# Fitting a helical minibinder to a bacterial response regulator

The target is a bacterial response regulator, or one domain of it: MNDTTEQETPRRKKVLLIDDEEDFCFFVKLNLEKTGKYEVITTTSGETGLIMASKEHPDLVLLDIIMPDMNGGQVAGLLLDDANTKDIPVLFITAIASRSETQSQDGIIGGRMFIAKPVTAEELEIKIDSVLHE

The starting design is a minibinder of 93 residues: SENRIFQKVVVYLFKSSKERLVKMFEFVLEEIKKEGGLLSEKEMKEAKEILKEFKKGELSKDTFIELFLRLLVETGLHPDLHRKFVEEEEAKQ

Predicted starting complex, target first:
């Protein structure tokens, strides 16, 4: 009988990645699922991503900002407008587009809001865990 | 929450006209000047150059927005921008 707050029932968190780069989708799915902590579903299409978010109810959406058909801003707006998805946290992914060498720091204030490509599997897991625990 | 505020800022930037984007970027540059210490002198020069290139049509809207979002995260000014521009728009609804 389970009645208290002191149980542990391991559950994999469901992560939806919407990113038009197929190799990156494969990298993220492989490396996150290998940890045993995540189930990762991916798509290269913003439209498909919206459908998946609504039907699969992921715990987190990883969302590429720049995509050729539907950009990340459009996807993010539609997620906020839909009662089925508006409460799902979104973590944006960006290419580093600095015209400066001053990235000596990671330069990220509030750094849990972005993942910058290229990213290591360890950095990815840390940022995802940070968002999921808040 | 901060994540939700940032998401709204991303959406608002992509919906904005070039003229609106310029106004918002100029607001952020002014806030940086007021606070002091948010950017190095080199970074401030680069931010001003980014705006200049965008005004001249030398940067696409998407590229400018990506650079702008990076500036907002680096300076922590996305809540200030949200308060100044996005909250007014939401209040009209």
């Amino acid at each position: 009988m389970n009645d208290t707050t002191e149980q542990e029932t391991p559950r994999r968190k469901k992560v939806l990645l919407i990113d038009d780069e197929e190799d990156f989708c494969f990298f993220v799915k492989l490396n996150l699922e290998k940890t045993g902590k995540y189930e990762v579903i991916t798509t290269t299409s913003g439209e498909t991503g919206l459908i998946m978010a609504s039907k699969e109810h992921p715990d987190l959406v990883l969302l590429d900002i720049i995509m050729p058909d539907m950009n990340g801003g459009q996807v993010a707006g539609l997620l906020l407008d839909d009662a089925n998805t508006k409460d799902i946290p979104v973590l944006f992914i960006t290419a580093i587009a600095s015209r400066s060498e001053t990235q000596s720091q990671d330069g990220i204030i509030g750094g849990r809001m972005f993942i910058a490509k290229p990213v290591t599997a360890e950095e990815l897991e840390i940022k995802i865990d940070s968002v999921l625990h808040e | 929450s901060e994540n939700r505020i940032f998401q709204k800022v991303v959406v608002y930037l992509f919906k904005s006209s070039k003229e609106r984007l310029v106004k918002m970027f100029e607001f952020v540059l002014e806030e940086i000047k007021k606070e002091g210490g948010l950017l190095s002198e080199k970074e401030m020069k680069e931010a001003k150059e980014i705006l200049k290139e965008f005004k001249k049509g030398e940067l696409s809207k998407d590229t400018f927005i990506e650079l702008f979002l990076r500036l907002l995260v680096e300076t922590g000014l996305h809540p200030d921008l949200h308060r100044k521009f996005v909250e007014e728009e939401e209040a009209k609804q």

The site is largely hydrophobic. Binder helix 1 lays F6, Q7 and V10 against target F92, V11 against target A76 and G77, and F14 against target I65, N71 and G73. In the same helix, N3, R4 and Q7 form hydrogen bonds to the target backbone. Binder helix 4 brings D62 to target I66, E66 to target T94 and A95, and V73 to target M113 and F114.

All structures and binding changes here are computed, and none has been checked by experiment. Each mutant is made from, and compared with, the best design so far, called the reference. Substituted positions always belong to the binder.

## Helix 3 and the start of helix 1

It would seem that K to R at position 42 leaves predicted affinity where it was. Neither side chain makes a lasting contact with the target from this position in helix 3, and the positive charge is conserved. The starting design remains the reference.

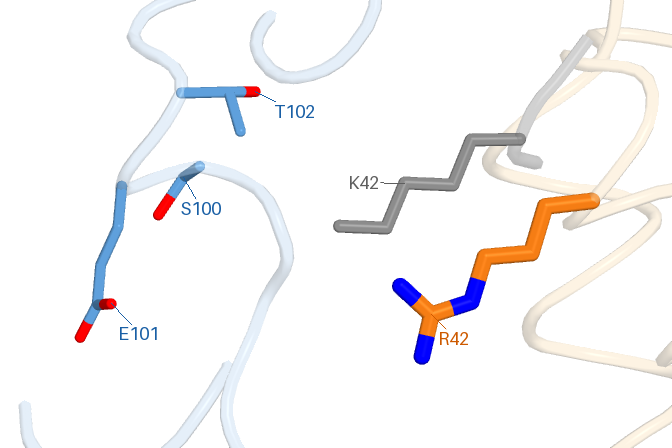
K to R at position 42, with the old side chain in gray, the new one in orange, and target S100, E101 and T102 in blue. These views use one predicted model apiece and draw its polar contacts as dashes; a bond that most other predictions lack is treated as absent in the text.

The likely effect of N to M at position 3 is that predicted binding gets stronger. In helix 1, N3 forms a hydrogen bond to the backbone of target V90, whereas M3 rests against target V131. A hydrogen bond must compete with water, so covering a nonpolar side chain with flexible methionine is plausibly worth more here. This mutant becomes the reference.

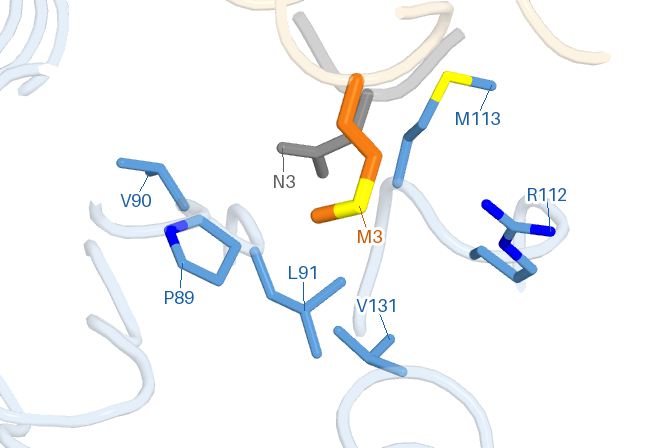
N to M at position 3, shown with target P89, V90, L91 and V131.

## Helices 3, 4 and 5

With H to L at position 78, modelled target engagement is comparable to that of the reference. H78, in helix 5, lies against target M113, which leucine only grazes. Binder E2 also loses target M113, while binder M3 gains target P89. These changes may cancel, or each may matter little. H78 is retained.

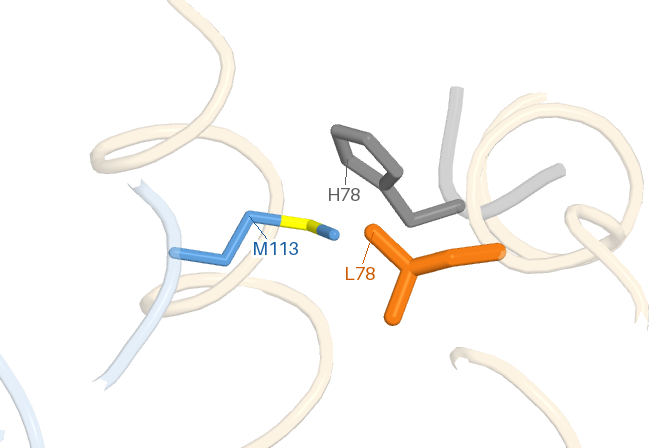
H to L at position 78, shown with target M113.

It would seem that L to Y at position 69 leaves predicted affinity much lower. L69, in helix 4, touches target F114, and tyrosine reaches target I65 and T94 as well. However, the binder shifts on the target: its M3 gains target V90 and its R70 gains target I96, but its F6 loses target F114. The larger ring probably fits only by displacing the binder, so added contacts need not mean a better fit. L69 stays.

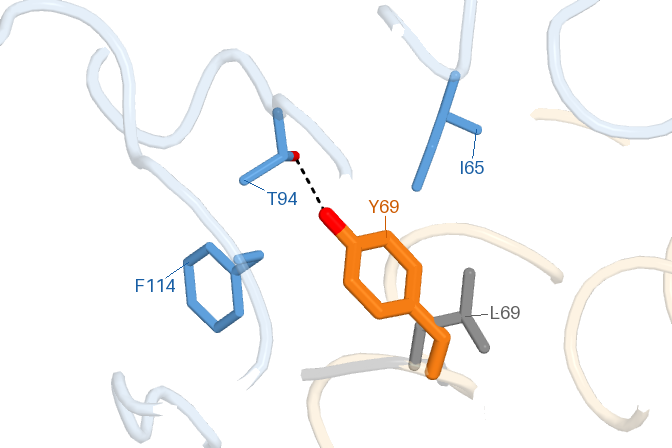
L to Y at position 69, shown with target I65, T94 and F114.

The likely effect of E to F at position 46 is that computed binding gets much weaker. Neither residue holds a contact with the target from helix 3, so the contacts do not explain the result. Replacing a charge with a large aromatic group might disturb the binder's own fold, but this is conjecture. The reference keeps E46.

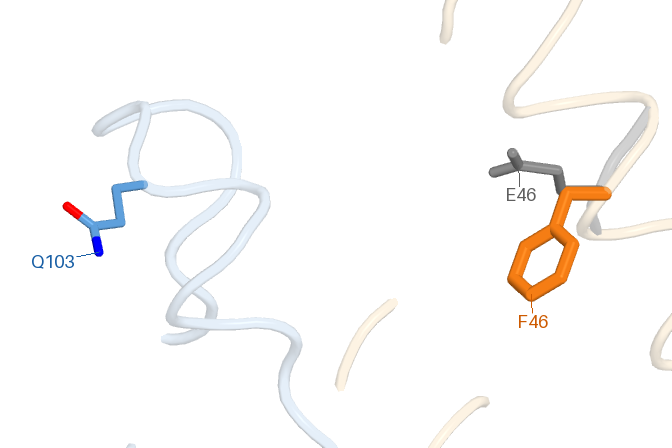
E to F at position 46, shown with target Q103.

## The face of helix 1 and the loop before helix 4

With F to M at position 6, modelled target engagement is reduced relative to the reference. The F6 ring in helix 1 sits among target F92, M113 and F114, and methionine gives up the contact with F92. Binder V73 also loses target G110, although binder M3 gains target P89 and V90 and binder R70 gains target I96. A broad, rigid ring appears to suit this aromatic patch better than a flexible chain, and F6 is kept.

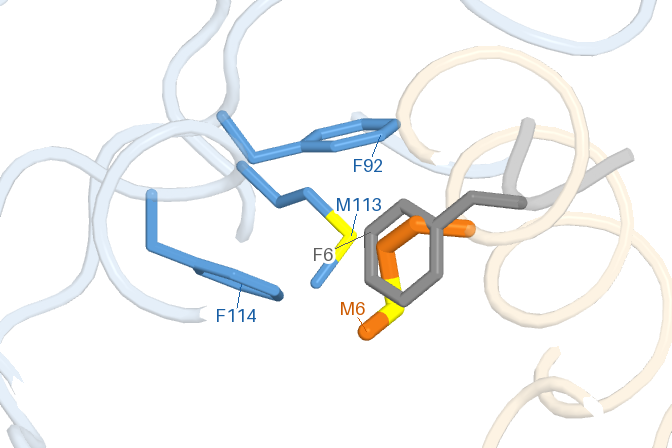
F to M at position 6, shown with target F92, M113 and F114.

It would seem that Q to R at position 7 lowers predicted affinity. Both side chains lie against target A76, L80, V90 and F92, but glutamine forms a hydrogen bond to the backbone of target A76, and arginine to that of target I88. Binder R4 loses target L80, while binder E2 gains target I109. Placing a charge in such nonpolar surroundings may cost more than the new bond repays. Q7 remains.

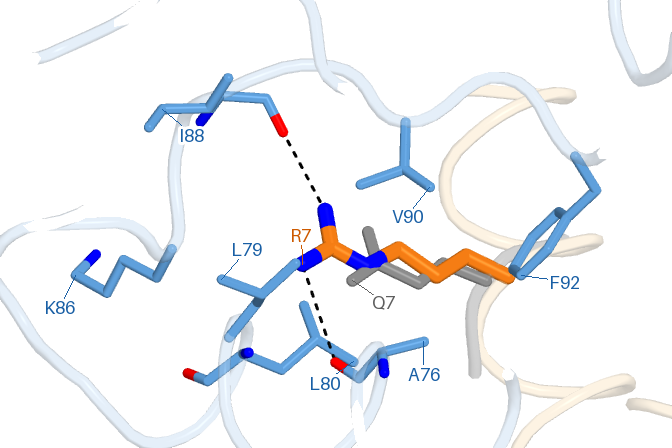
Q to R at position 7, shown with target A76, L80, I88, V90 and F92.

The likely effect of V to F at position 11 is weaker predicted binding. V11 fits against target A76 and G77, whereas phenylalanine touches only G77. Elsewhere, binder R70 gains target I96. Alanine and glycine let helices approach each other closely, which probably leaves too little room for a ring to settle well. The reference keeps V11.

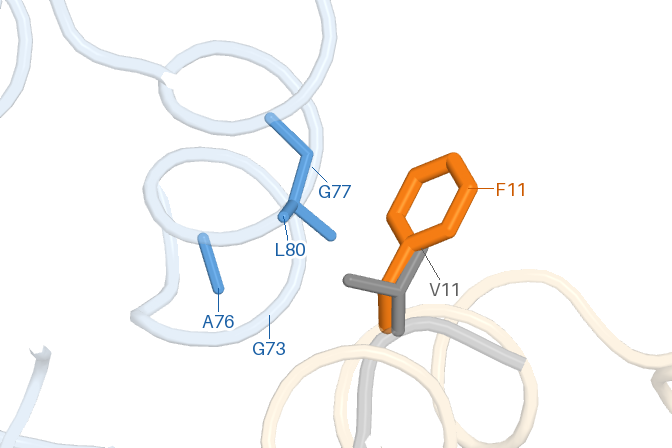
V to F at position 11, shown with target G73, A76, G77 and L80.

With Q to Y at position 7, computed target engagement falls below that of the reference. Tyrosine preserves both the hydrogen bond to the target A76 backbone and the packing against target A76, L80, V90 and F92, so its own contacts offer no explanation. Nearby, binder M3 gains target P89 and V90, but binder E2 loses target M113 and binder R4 loses target L80. Arginine at position 7 also costs R4 that contact, suggesting that larger side chains here unsettle their neighbors. Q7 is again retained.

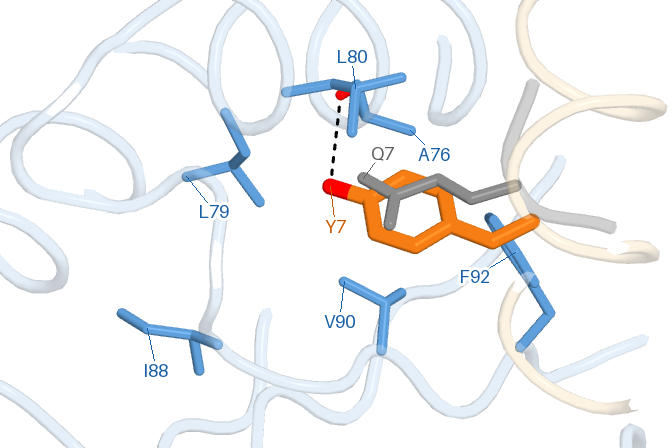
Q to Y at position 7, shown with target A76, L80, V90 and F92.

It would seem that L to N at position 59 leaves predicted affinity essentially unchanged. This loop residue has no persistent partner on the target in either form, which may be why a polar side chain serves about as well as a nonpolar one. The substitution is not carried forward.

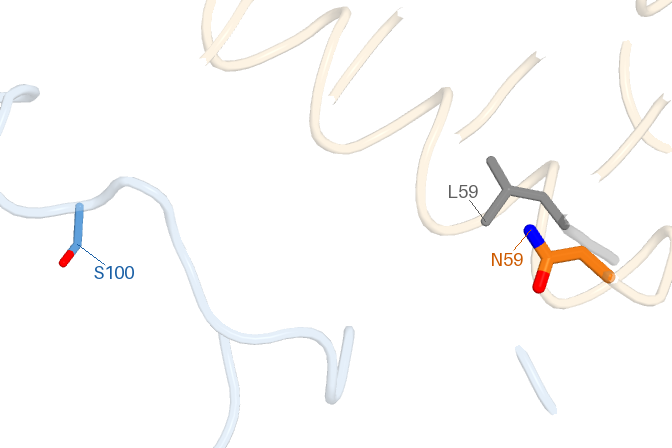
L to N at position 59, shown with target S100.

The likely effect of V to M at position 10 is that predicted binding gets far weaker. V10, in helix 1, rests on target F92. The mutant cannot be placed reliably on the target, so its contacts are unknown. One reasonable inference is that compact valine fills a space too tight for the longer methionine. V10 stays.

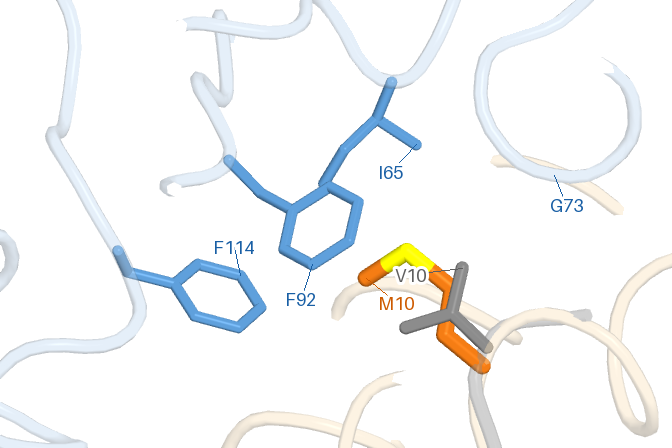
V to M at position 10, shown with target I65, G73, F92 and F114.

## Helix 4 against target F114

With R to V at position 70, modelled target engagement improves on the reference. Arginine lies against target F114, and valine keeps that contact while adding target I96. R70 itself reaches I96 in several mutants predicted to bind more weakly, so that contact alone does not guarantee a gain. The advantage more plausibly comes from putting a small, uncharged side chain beside these hydrophobic residues. This mutant, carrying M3 and V70, becomes the reference.

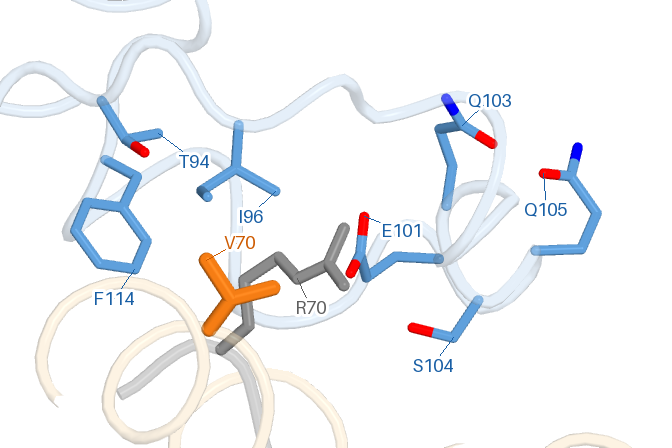
R to V at position 70, shown with target T94, I96 and F114.

It would seem that V to A at position 73 leaves predicted affinity about where it was. Alanine touches target G110, M113 and F114 just as valine does. Helix 4 is presumably close enough to the target here for a methyl group to suffice. The reference keeps V73.

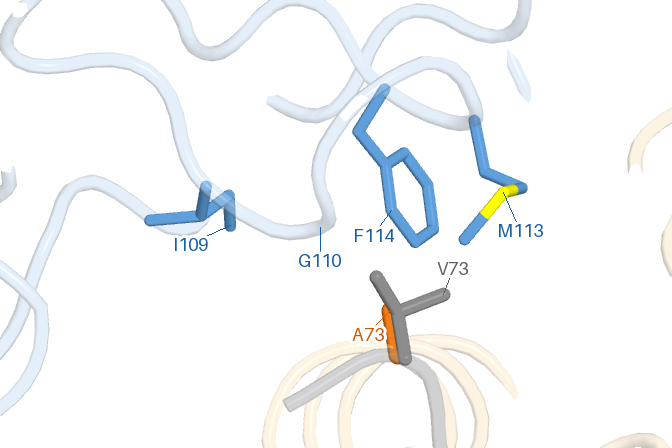
V to A at position 73, shown with target I109, G110, M113 and F114.

## The tip of helix 1 and charged positions in helix 3

The likely effect of M to N at position 3 is that computed binding gets weaker. In the current reference, M3 lies against target L91 and V131. Restoring asparagine trades these contacts for the original hydrogen bond to the target V90 backbone. The preference for methionine thus holds with either R or V at position 70, which supports the inference that nonpolar packing is worth more here. M3 is kept.

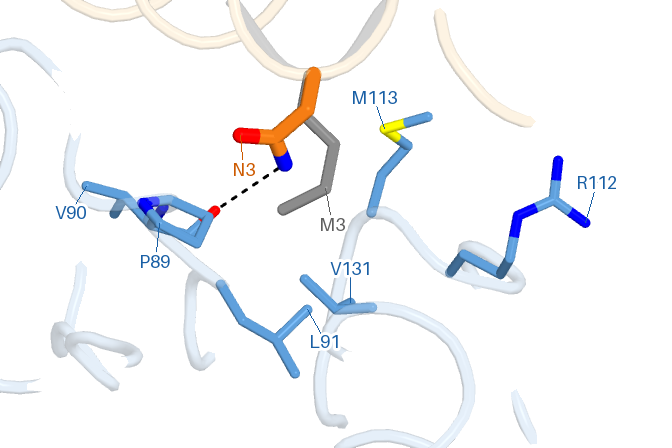
M to N at position 3, shown with target V90, L91 and V131.

With K to E at position 48, predicted target engagement is similar to that of the reference. The charge is reversed, but neither side chain settles against the target from this position in helix 3, so the interface probably feels little of the change. K48 remains.

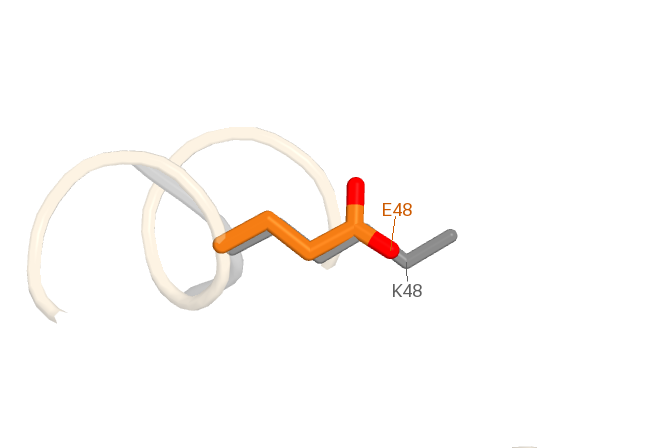
K to E at position 48, with no target residue near enough to be drawn.

It would seem that E to K at position 41 leaves expected affinity much as it was. This reversal runs in the opposite direction, also in helix 3, and again neither residue has a stable contact with the target. The reference keeps E41.

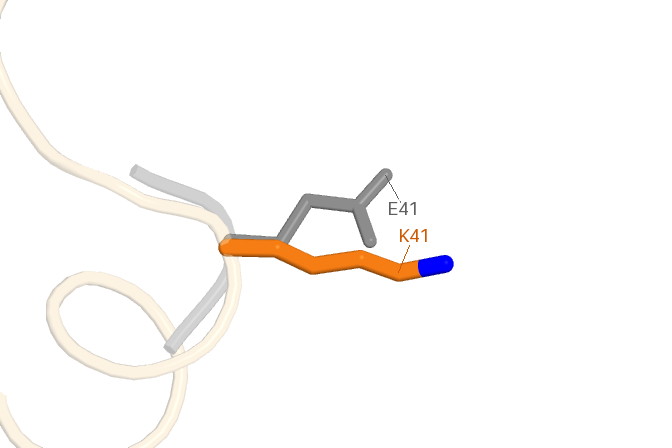
E to K at position 41, with no target residue close enough to appear.

## The whole interface

The best design overall is the last reference: SEMRIFQKVVVYLFKSSKERLVKMFEFVLEEIKKEGGLLSEKEMKEAKEILKEFKKGELSKDTFIELFLVLLVETGLHPDLHRKFVEEEEAKQ

It differs from the start by N to M at position 3 and R to V at position 70. Its predicted binding is far stronger than that of the starting design, and its interface is modelled with confidence.

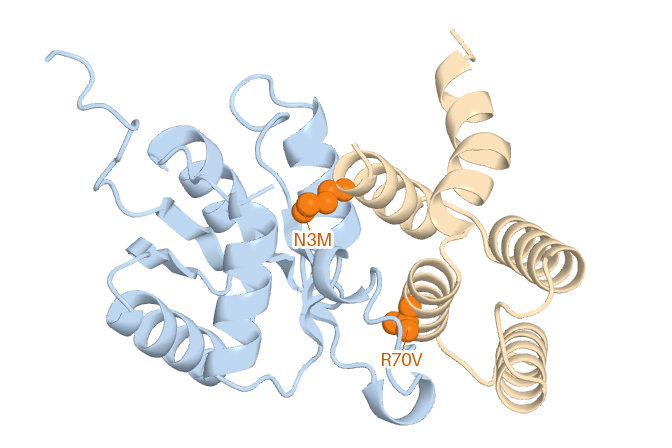
The final complex, with the target in pale blue, the binder in pale orange, and the substituted side chains M3 and V70 as orange spheres.

## What this target wants from a binder

The predictions favor closely fitted, mostly nonpolar side chains on helices 1 and 4. In helix 1, they favor methionine at position 3 for target L91 and V131, and an aromatic ring at position 6 for target F92, M113 and F114. Position 7 does best with neutral glutamine, which combines packing with a hydrogen bond to the target A76 backbone. Compact valines suit position 10, against target F92, and position 11, against target A76 and G77.

In helix 4, the predictions favor leucine at position 69 against target F114, and valine at position 70 against target I96 and F114. Either valine or alanine serves at position 73.

Other modelled contacts are untested by substitution. Binder R4 forms a salt bridge with target D87, binder F14 covers target I65, I66, N71 and G73, and binder E66 forms hydrogen bonds to target T94 and the A95 backbone. Binder E2, D62 and L67 touch target M113, I66 and I96, respectively.

The predictions disfavor added bulk at positions 7 and 11, and especially at 10 and 69. They also disfavor losing the ring at position 6, or returning to asparagine at 3 or arginine at 70. Positions 41, 42, 48, 59 and 78 tolerate the substitutions tried, but phenylalanine at position 46 is best avoided: even a residue with no lasting target contact can strongly affect predicted binding.